The binder covers a surface of large ribosomal subunit protein uL23 formed mainly by aromatic and acidic residues near the N-terminus and by the largely nonpolar C-terminal tail. All structures and outcomes described here are computational predictions, with no experimental measurement behind them.

Target: MMDEINFWDLVDYPVTSEKAVRLIEDENKLVFQLKGLDIWREDVKESFEEEFKVKLDKVNILITRKGAKRAILKLNSEFSAGDIGVKLGII

Starting binder: MSEIEKIIEILEILIKHAQKDLQIVLAIERQQGGSASEELKRIKKSLQKEIMLLFKMLKEAEEEANQ

Co-folded model of the target and the binder:
């Protein structure tokens, strides 16, 4: 069996702040809070691309002041972050 | 319809309902602005996490259906 990393095991919730929603609309980016600090950029990239059948141009990881990881995913222009946002119920 | 296909259909229905519930909560939160209650924020996060779990369950069911 192929035991690939499952995107839904990495993410805690999608970030829905006003700034995060503007990133979807203006920059084709999605922001997720990750479940743990031991999650790598490549894990997020590979699992997200497989789950949604899209390509990402980059994934940036940042550590919030509260010590949590967030991933900022820039989708390739061929794909729409807004479509995924609708699927996740955040727009 | 097979048992796993019925489960997939149920999960898709549950996701659709949770998406609608989340949209209602987001609209209420927007109306409250910076004064949104902590209870409302907890409900929002609970719905978001439910949606993530439902998508995980859907993926697992779809993988089983393809075996």

The binder's first helix lies along target Lys87 to Ile90. Its second helix crosses target Asn6 to Pro14 and also reaches Glu51, Lys87 and Leu88. Each candidate is made from, and compared with, the best design so far, called the incumbent.

## Candidate 1

Gln48Tyr + Ile51Phe is predicted to weaken binding sharply. In the incumbent, binder Gln48 rests against target Tyr13 and Pro14 and hydrogen-bonds to the Pro14 backbone, while Ile51 only grazes target Leu88. The candidate cannot be placed reliably. Losing the amide or crowding in two rings could be responsible.

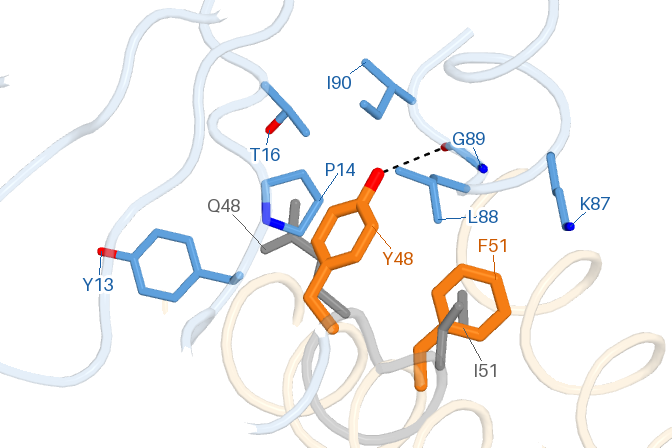
Gln48Tyr + Ile51Phe near target Tyr13, Pro14 and Leu88, with old side chains gray, new ones orange and target residues blue. Throughout, dashed lines are the polar contacts of just the one model drawn; only those that persist from model to model count as bonds in the text.

## Candidate 2

Gln19Arg leaves predicted binding about the same. Binder Gln19 hydrogen-bonds to the target Lys87 backbone and touches Gly89. Arginine keeps both contacts and also lies along Lys87 and Leu88, while binder Gln48 gains a hydrogen bond to target Thr16. These additions bring no clear benefit, and the incumbent stays.

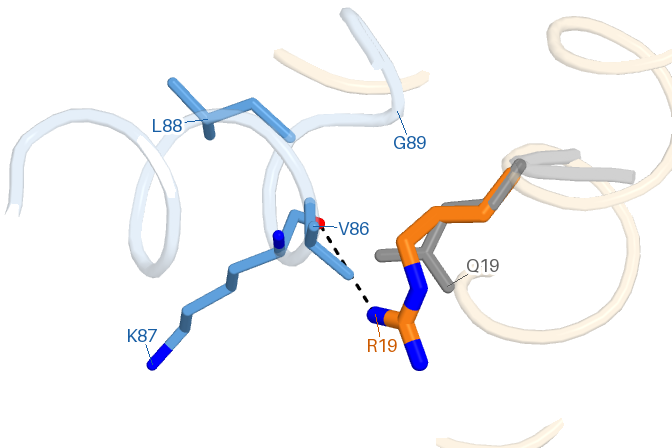
Gln19Arg beside target Lys87, Leu88 and Gly89.

## Candidate 3

With Gln23Met, the modelled interface deteriorates severely. Binder Gln23 hydrogen-bonds to the target Gly89 backbone, and the methionine variant has no dependable binding mode. Methionine is similar in length but lacks the amide, suggesting that this polar link helps hold the target's tail.

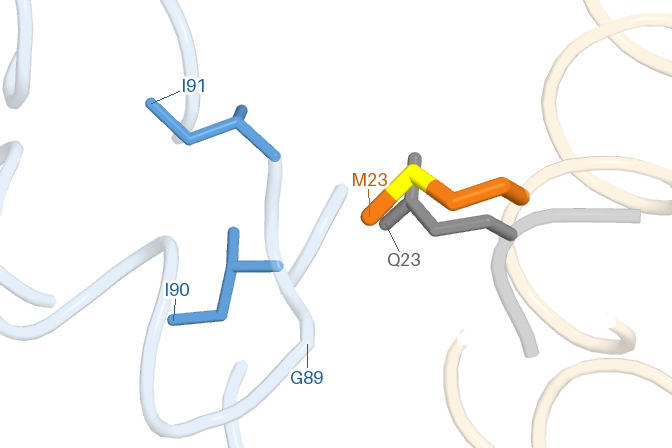
Gln23Met beside target Gly89, Ile90 and Ile91.

## Candidate 4

The binder carrying Phe55Asp + Lys56Arg is predicted to bind more weakly, and its placement is uncertain. Binder Phe55 sits among target Trp8, Lys87 and Leu88, while Lys56 touches Trp8 and forms a salt bridge with Asp9. Arginine conserves the charge, so putting aspartate into a largely hydrophobic site is the likelier cause, though the pair is not separated.

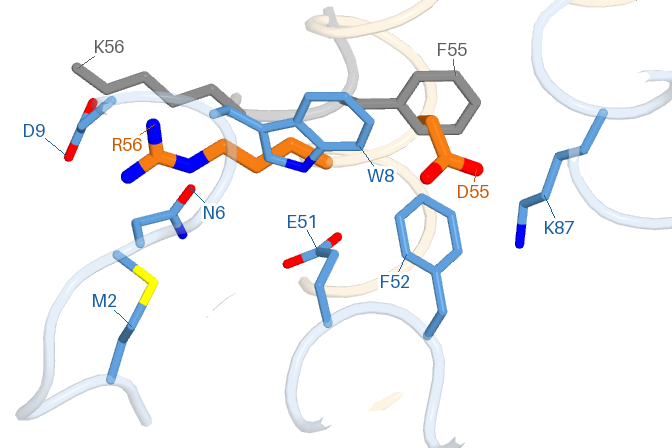
Phe55Asp + Lys56Arg near target Trp8, Asp9 and Lys87.

## Candidate 5

The modelled interface improves with Lys45Leu, which is carried forward. Both side chains at binder position 45 lie against target Tyr13, but leucine plausibly offers the ring a better nonpolar partner than a flexible, charged lysine. Binder Gln48 also gains a hydrogen bond to target Thr16, although that bond accompanied no gain in candidate 2.

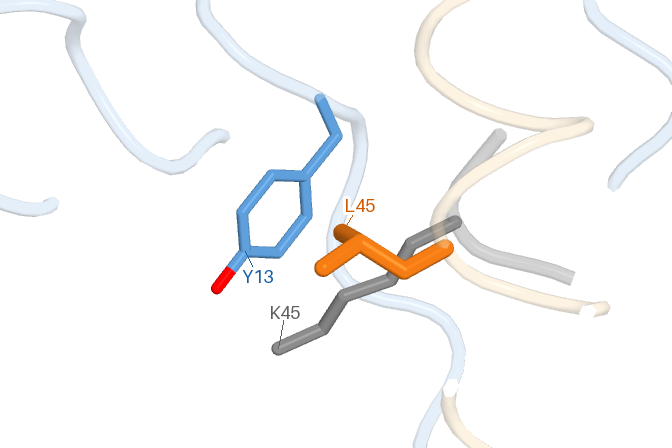
Lys45Leu against target Tyr13.

## Candidate 6

Gln19Arg + Lys49Arg is predicted to strengthen binding greatly and gives the new incumbent. Binder Arg19 keeps the backbone hydrogen bond to target Lys87 and the Gly89 contact, and extends along Lys87 and Leu88. Arg49 preserves the salt bridge to target Asp12 but gives up lysine's contact with Tyr13. Binder Leu26 now reaches target Thr16, while Gln48 loses its bond to that residue.

Arginine's broad guanidinium group suits both backbone carbonyls and carboxylates. Since Gln19Arg was neutral in the starting design, the gain may come from Arg49 or from the substitutions acting together, possibly with Leu45.

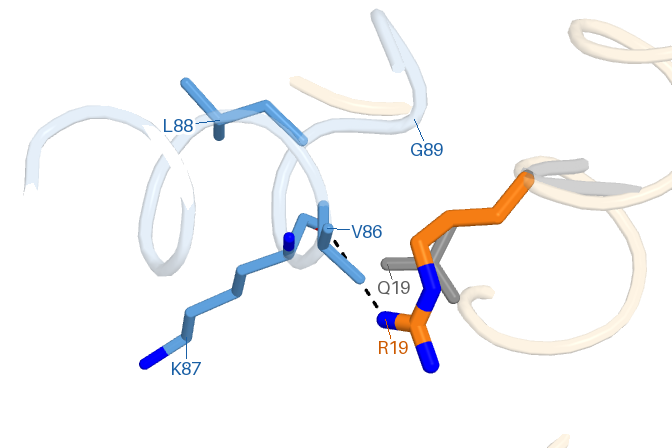
Gln19Arg, one substitution of the pair, along target Lys87, Leu88 and Gly89.

## Candidate 7

Leu22Ile + Lys59Arg is predicted to weaken binding. Binder residue 22 still touches target Gly89, and residue 59 retains target Asn6, Trp8 and the Glu51 salt bridge. The losses lie along the tail: binder Arg19 leaves Leu88, Gln23 loses a hydrogen bond to the Ile91 backbone, and Leu26 leaves Ile90. Their location hints at isoleucine's different branching, without excluding an effect of Arg59.

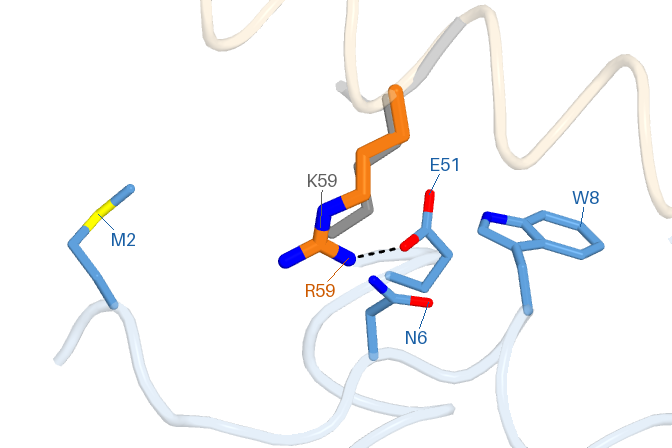
Lys59Arg, one substitution of the pair, near target Asn6, Trp8 and Glu51.

## Candidate 8

Under Arg19Gln + Gln23Arg, the modelled interface deteriorates. Binder Gln19 keeps the backbone hydrogen bond to target Lys87 but covers less of the tail. Arg23 merely touches target Gly89, whereas glutamine bonded to the backbones of Gly89 and Ile91. Either loss could matter, and a new contact between binder Lys56 and target Asp9 does not compensate.

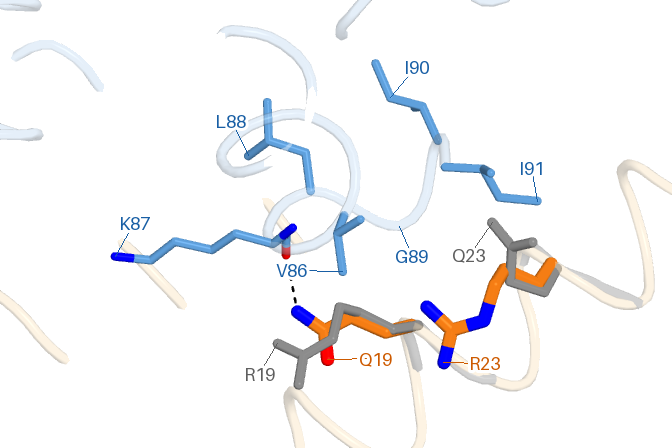
Arg19Gln + Gln23Arg along target Val86 to Ile91.

## Candidate 9

Leu22Tyr is predicted to bind far more weakly. The binder's new ring keeps leucine's contact with target Gly89 and adds Ile90, and Gln48 regains its bond to target Thr16. However, binder Leu26 loses Thr16 and Ile90, and Arg19 loses Leu88. The bulky tyrosine appears to displace its neighbours from the target.

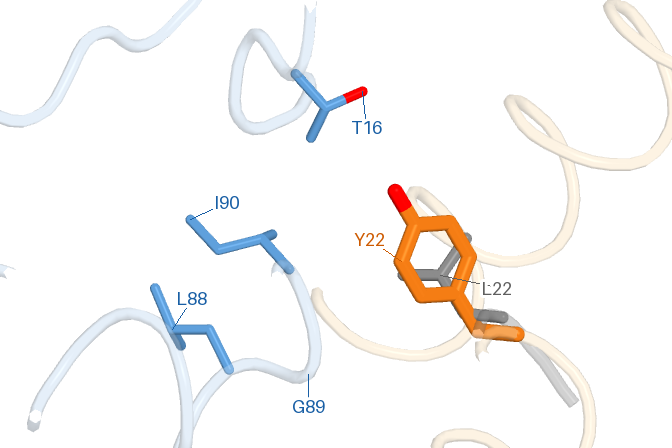
Leu22Tyr near target Thr16, Leu88, Gly89 and Ile90.

## Candidate 10

Phe55Tyr makes little difference to predicted binding and is not adopted. The binder's ring stays among target Trp8, Lys87 and Leu88, and tyrosine adds a hydrogen bond to the Lys87 backbone, while binder Met52 loses target Val11. Either aromatic side chain seems to fill this site adequately.

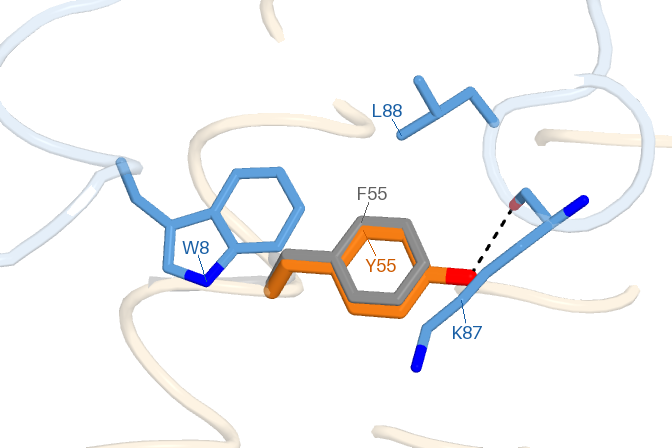
Phe55Tyr among target Trp8, Lys87 and Leu88.

## Candidate 11

With Glu63Ile, the modelled interface is essentially unchanged, so the incumbent stands. Neither side chain at this position, late in the binder's second helix, makes lasting contact with the target, which probably explains the indifference.

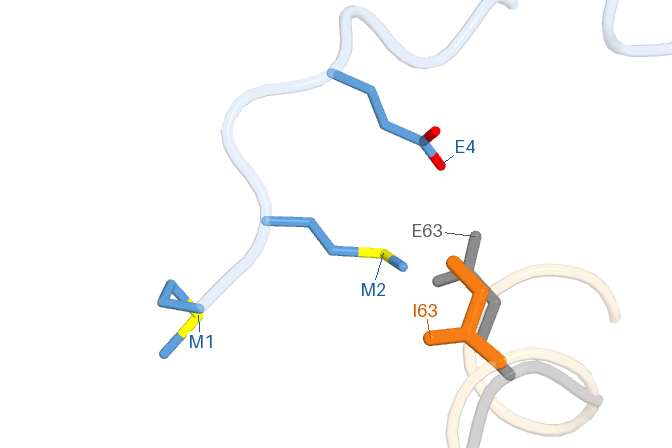
Glu63Ile with target Met1, Met2 and Glu4.

## Candidate 12

A steep loss of predicted binding follows Arg19Leu + Leu26Asp, and no reliable arrangement of the complex emerges. Leucine cannot reproduce binder Arg19's side-chain hydrogen bond to the target Lys87 backbone. Aspartate brings a charge where binder Leu26 met target Thr16 and Ile90. Either mismatch could explain the result.

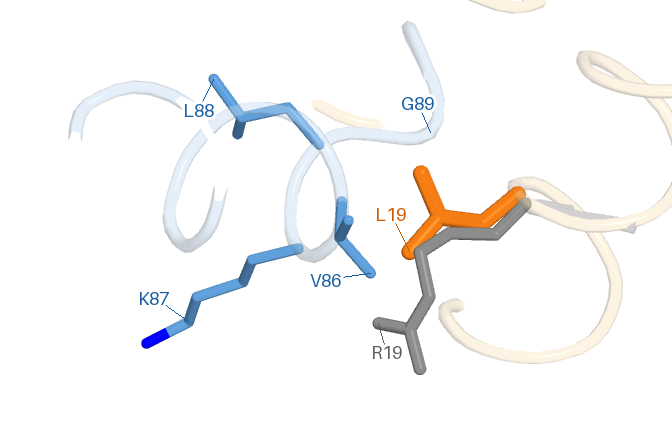
Arg19Leu beside target Lys87, Leu88 and Gly89, with the variant laid onto the earlier design's pose.

## Candidate 13

Arg19Tyr + Ile51Arg is also predicted to weaken binding drastically, leaving the binder's position unresolved. A rigid ring replaces the flexible Arg19 along target Lys87 to Gly89, and a long, charged side chain replaces Ile51 at the edge of target Leu88. Both could disturb the fit against the tail, and their effects cannot be separated.

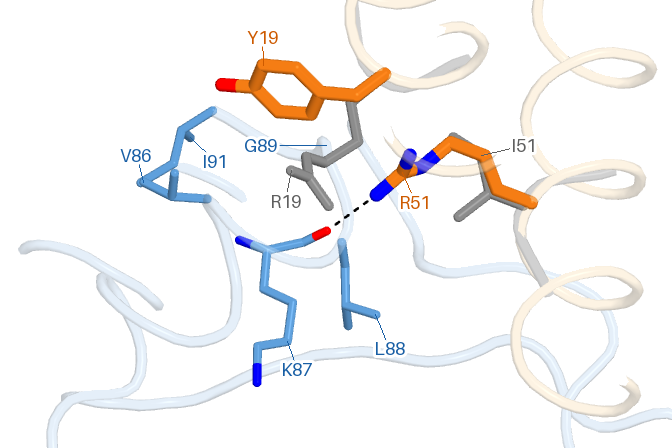
Arg19Tyr + Ile51Arg near target Val86 to Gly89 and Ile91.

## Candidate 14

The modelled interface deteriorates markedly with Arg19Gln + Leu45Lys. Binder Gln19 retains only its bond to the target Lys87 backbone, while Lys45 still meets Tyr13. Binder Gln23 loses target Ile91, Leu26 loses Thr16, and Gln48 shifts from Tyr13 toward Pro14. Arg49 gains contact with target Asp12 and Tyr13, but as the only remaining change from the start, it appears unable to sustain the earlier improvement.

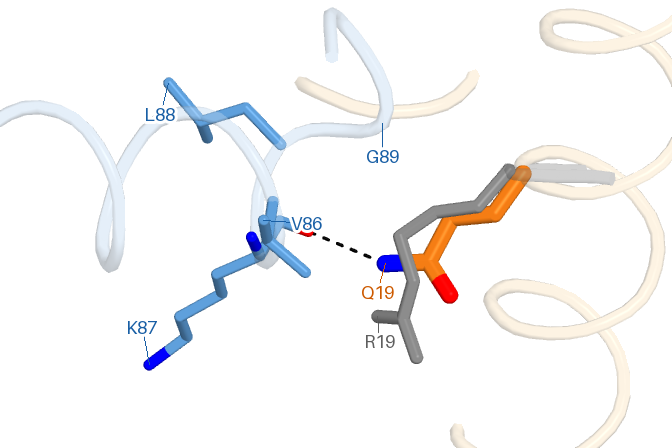
Arg19Gln, one substitution of the pair, beside target Lys87, Leu88 and Gly89.

## Candidate 15

Phe55Leu + Glu60Ser is predicted to bind more weakly. Binder Leu55 keeps target Trp8 but no longer reaches Lys87 or Leu88. Binder Ile51 moves onto Leu88, but Arg19 loses that residue and Lys59 loses target Asn6 and Trp8. Position 60 has no persistent target contact in either form, so losing the ring is the more plausible, though unisolated, cause.

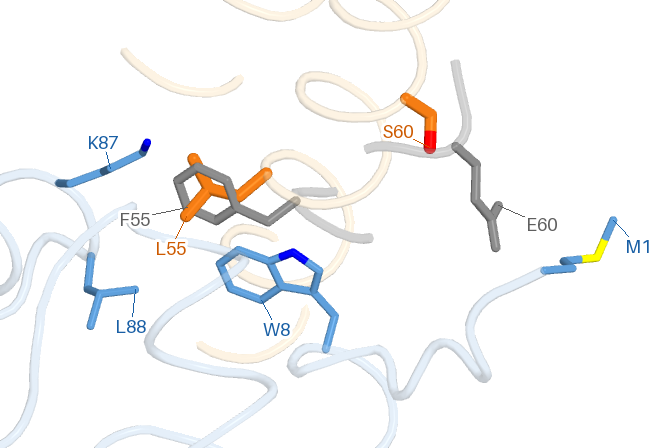
Phe55Leu + Glu60Ser with target Met1, Trp8, Lys87 and Leu88.

## Candidate 16

On its own, Arg19Gln is predicted to weaken binding. The binder keeps its bond to the target Lys87 backbone and its Gly89 contact, but loses the wider coverage of Lys87 and Leu88, while Lys56 gains contact with target Asp9. Arg19 therefore contributes alongside Leu45 and Arg49, despite being neutral in the starting design. The contacts do not explain this dependence.

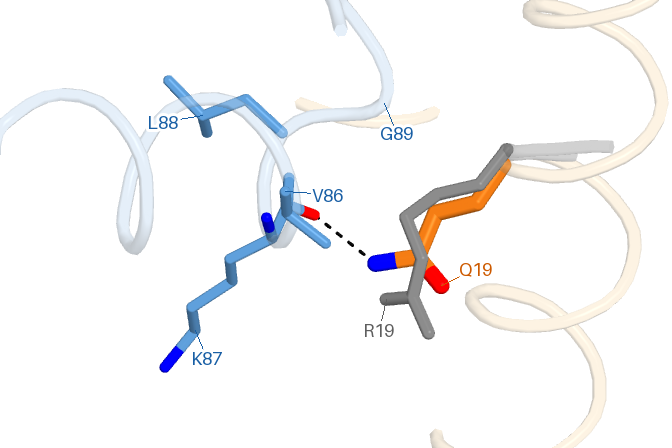
Arg19Gln beside target Val86 to Gly89.

## Candidate 17

Predicted binding holds roughly steady with Glu63Trp, which is not retained. Unlike glutamate, the binder's tryptophan reaches target Met1 and Met2, while binder Met52 loses target Val11. Chain ends are often mobile, so covering this one may be worth little.

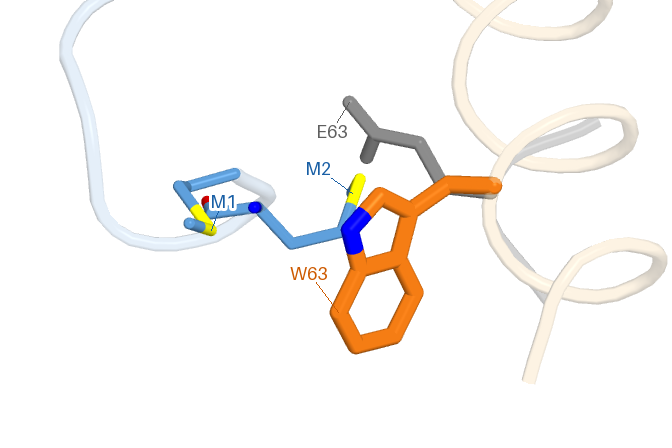
Glu63Trp beside target Met1 and Met2.

## Candidate 18

Leu22Asn causes the modelled interface to deteriorate. The binder trades a nonpolar contact with target Gly89 for a hydrogen bond to its backbone. Binder Gln23 loses its own bond to Gly89, and Gln48 loses both target Tyr13 and its bond to Pro14. Asparagine may compete with Gln23 while fitting less well than leucine.

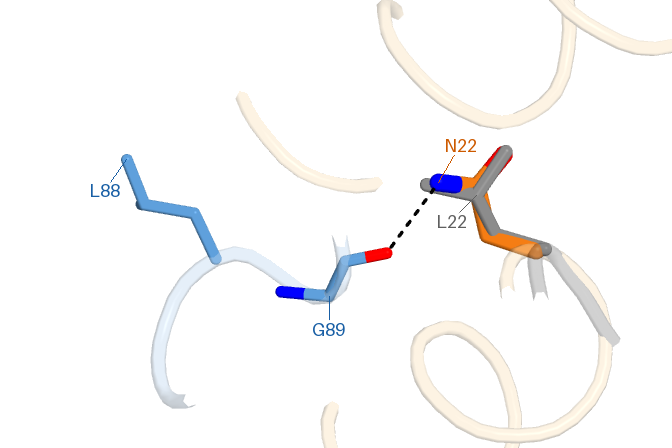
Leu22Asn beside target Leu88 and Gly89.

## What the predictions favor

The best design is candidate 6, carrying Gln19Arg + Lys45Leu + Lys49Arg. It is predicted to bind much more tightly than the starting binder, with a confidently modelled interface.

Final binder: MSEIEKIIEILEILIKHARKDLQIVLAIERQQGGSASEELKRIKLSLQREIMLLFKMLKEAEEEANQ

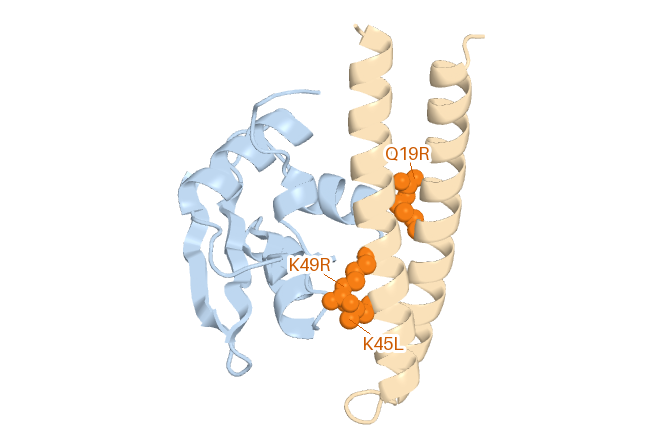
The final complex, with the target pale blue, the binder pale orange and the substituted side chains as orange spheres.

Along the target's tail, the predictions favor backbone hydrogen bonds from binder Arg19 and Gln23, with Leu22 against target Gly89 and Leu26 against Thr16 and Ile90. On the second helix, they favor leucine at 45 against target Tyr13 and phenylalanine or tyrosine at 55 between Trp8 and Leu88. Binder Gln48 and Met52 cover the patch around target Pro14, while Arg49, Lys56 and Lys59 pair with target Asp12, Asp9 and Glu51. Arg19 shows its benefit only in the design that also carries Leu45 and Arg49, and Met52 is never varied.

The models disfavor a bulky or polar replacement for Leu22 and the loss of the Gln23 amide. Paired substitutions also argue, less firmly, against acidic residues at 26 or 55, a smaller side chain at 55, and larger ones at 48 or 51. Hydrophobic residues at 63 bring no predicted gain, and an added contact is of little use when it costs neighbouring residues theirs.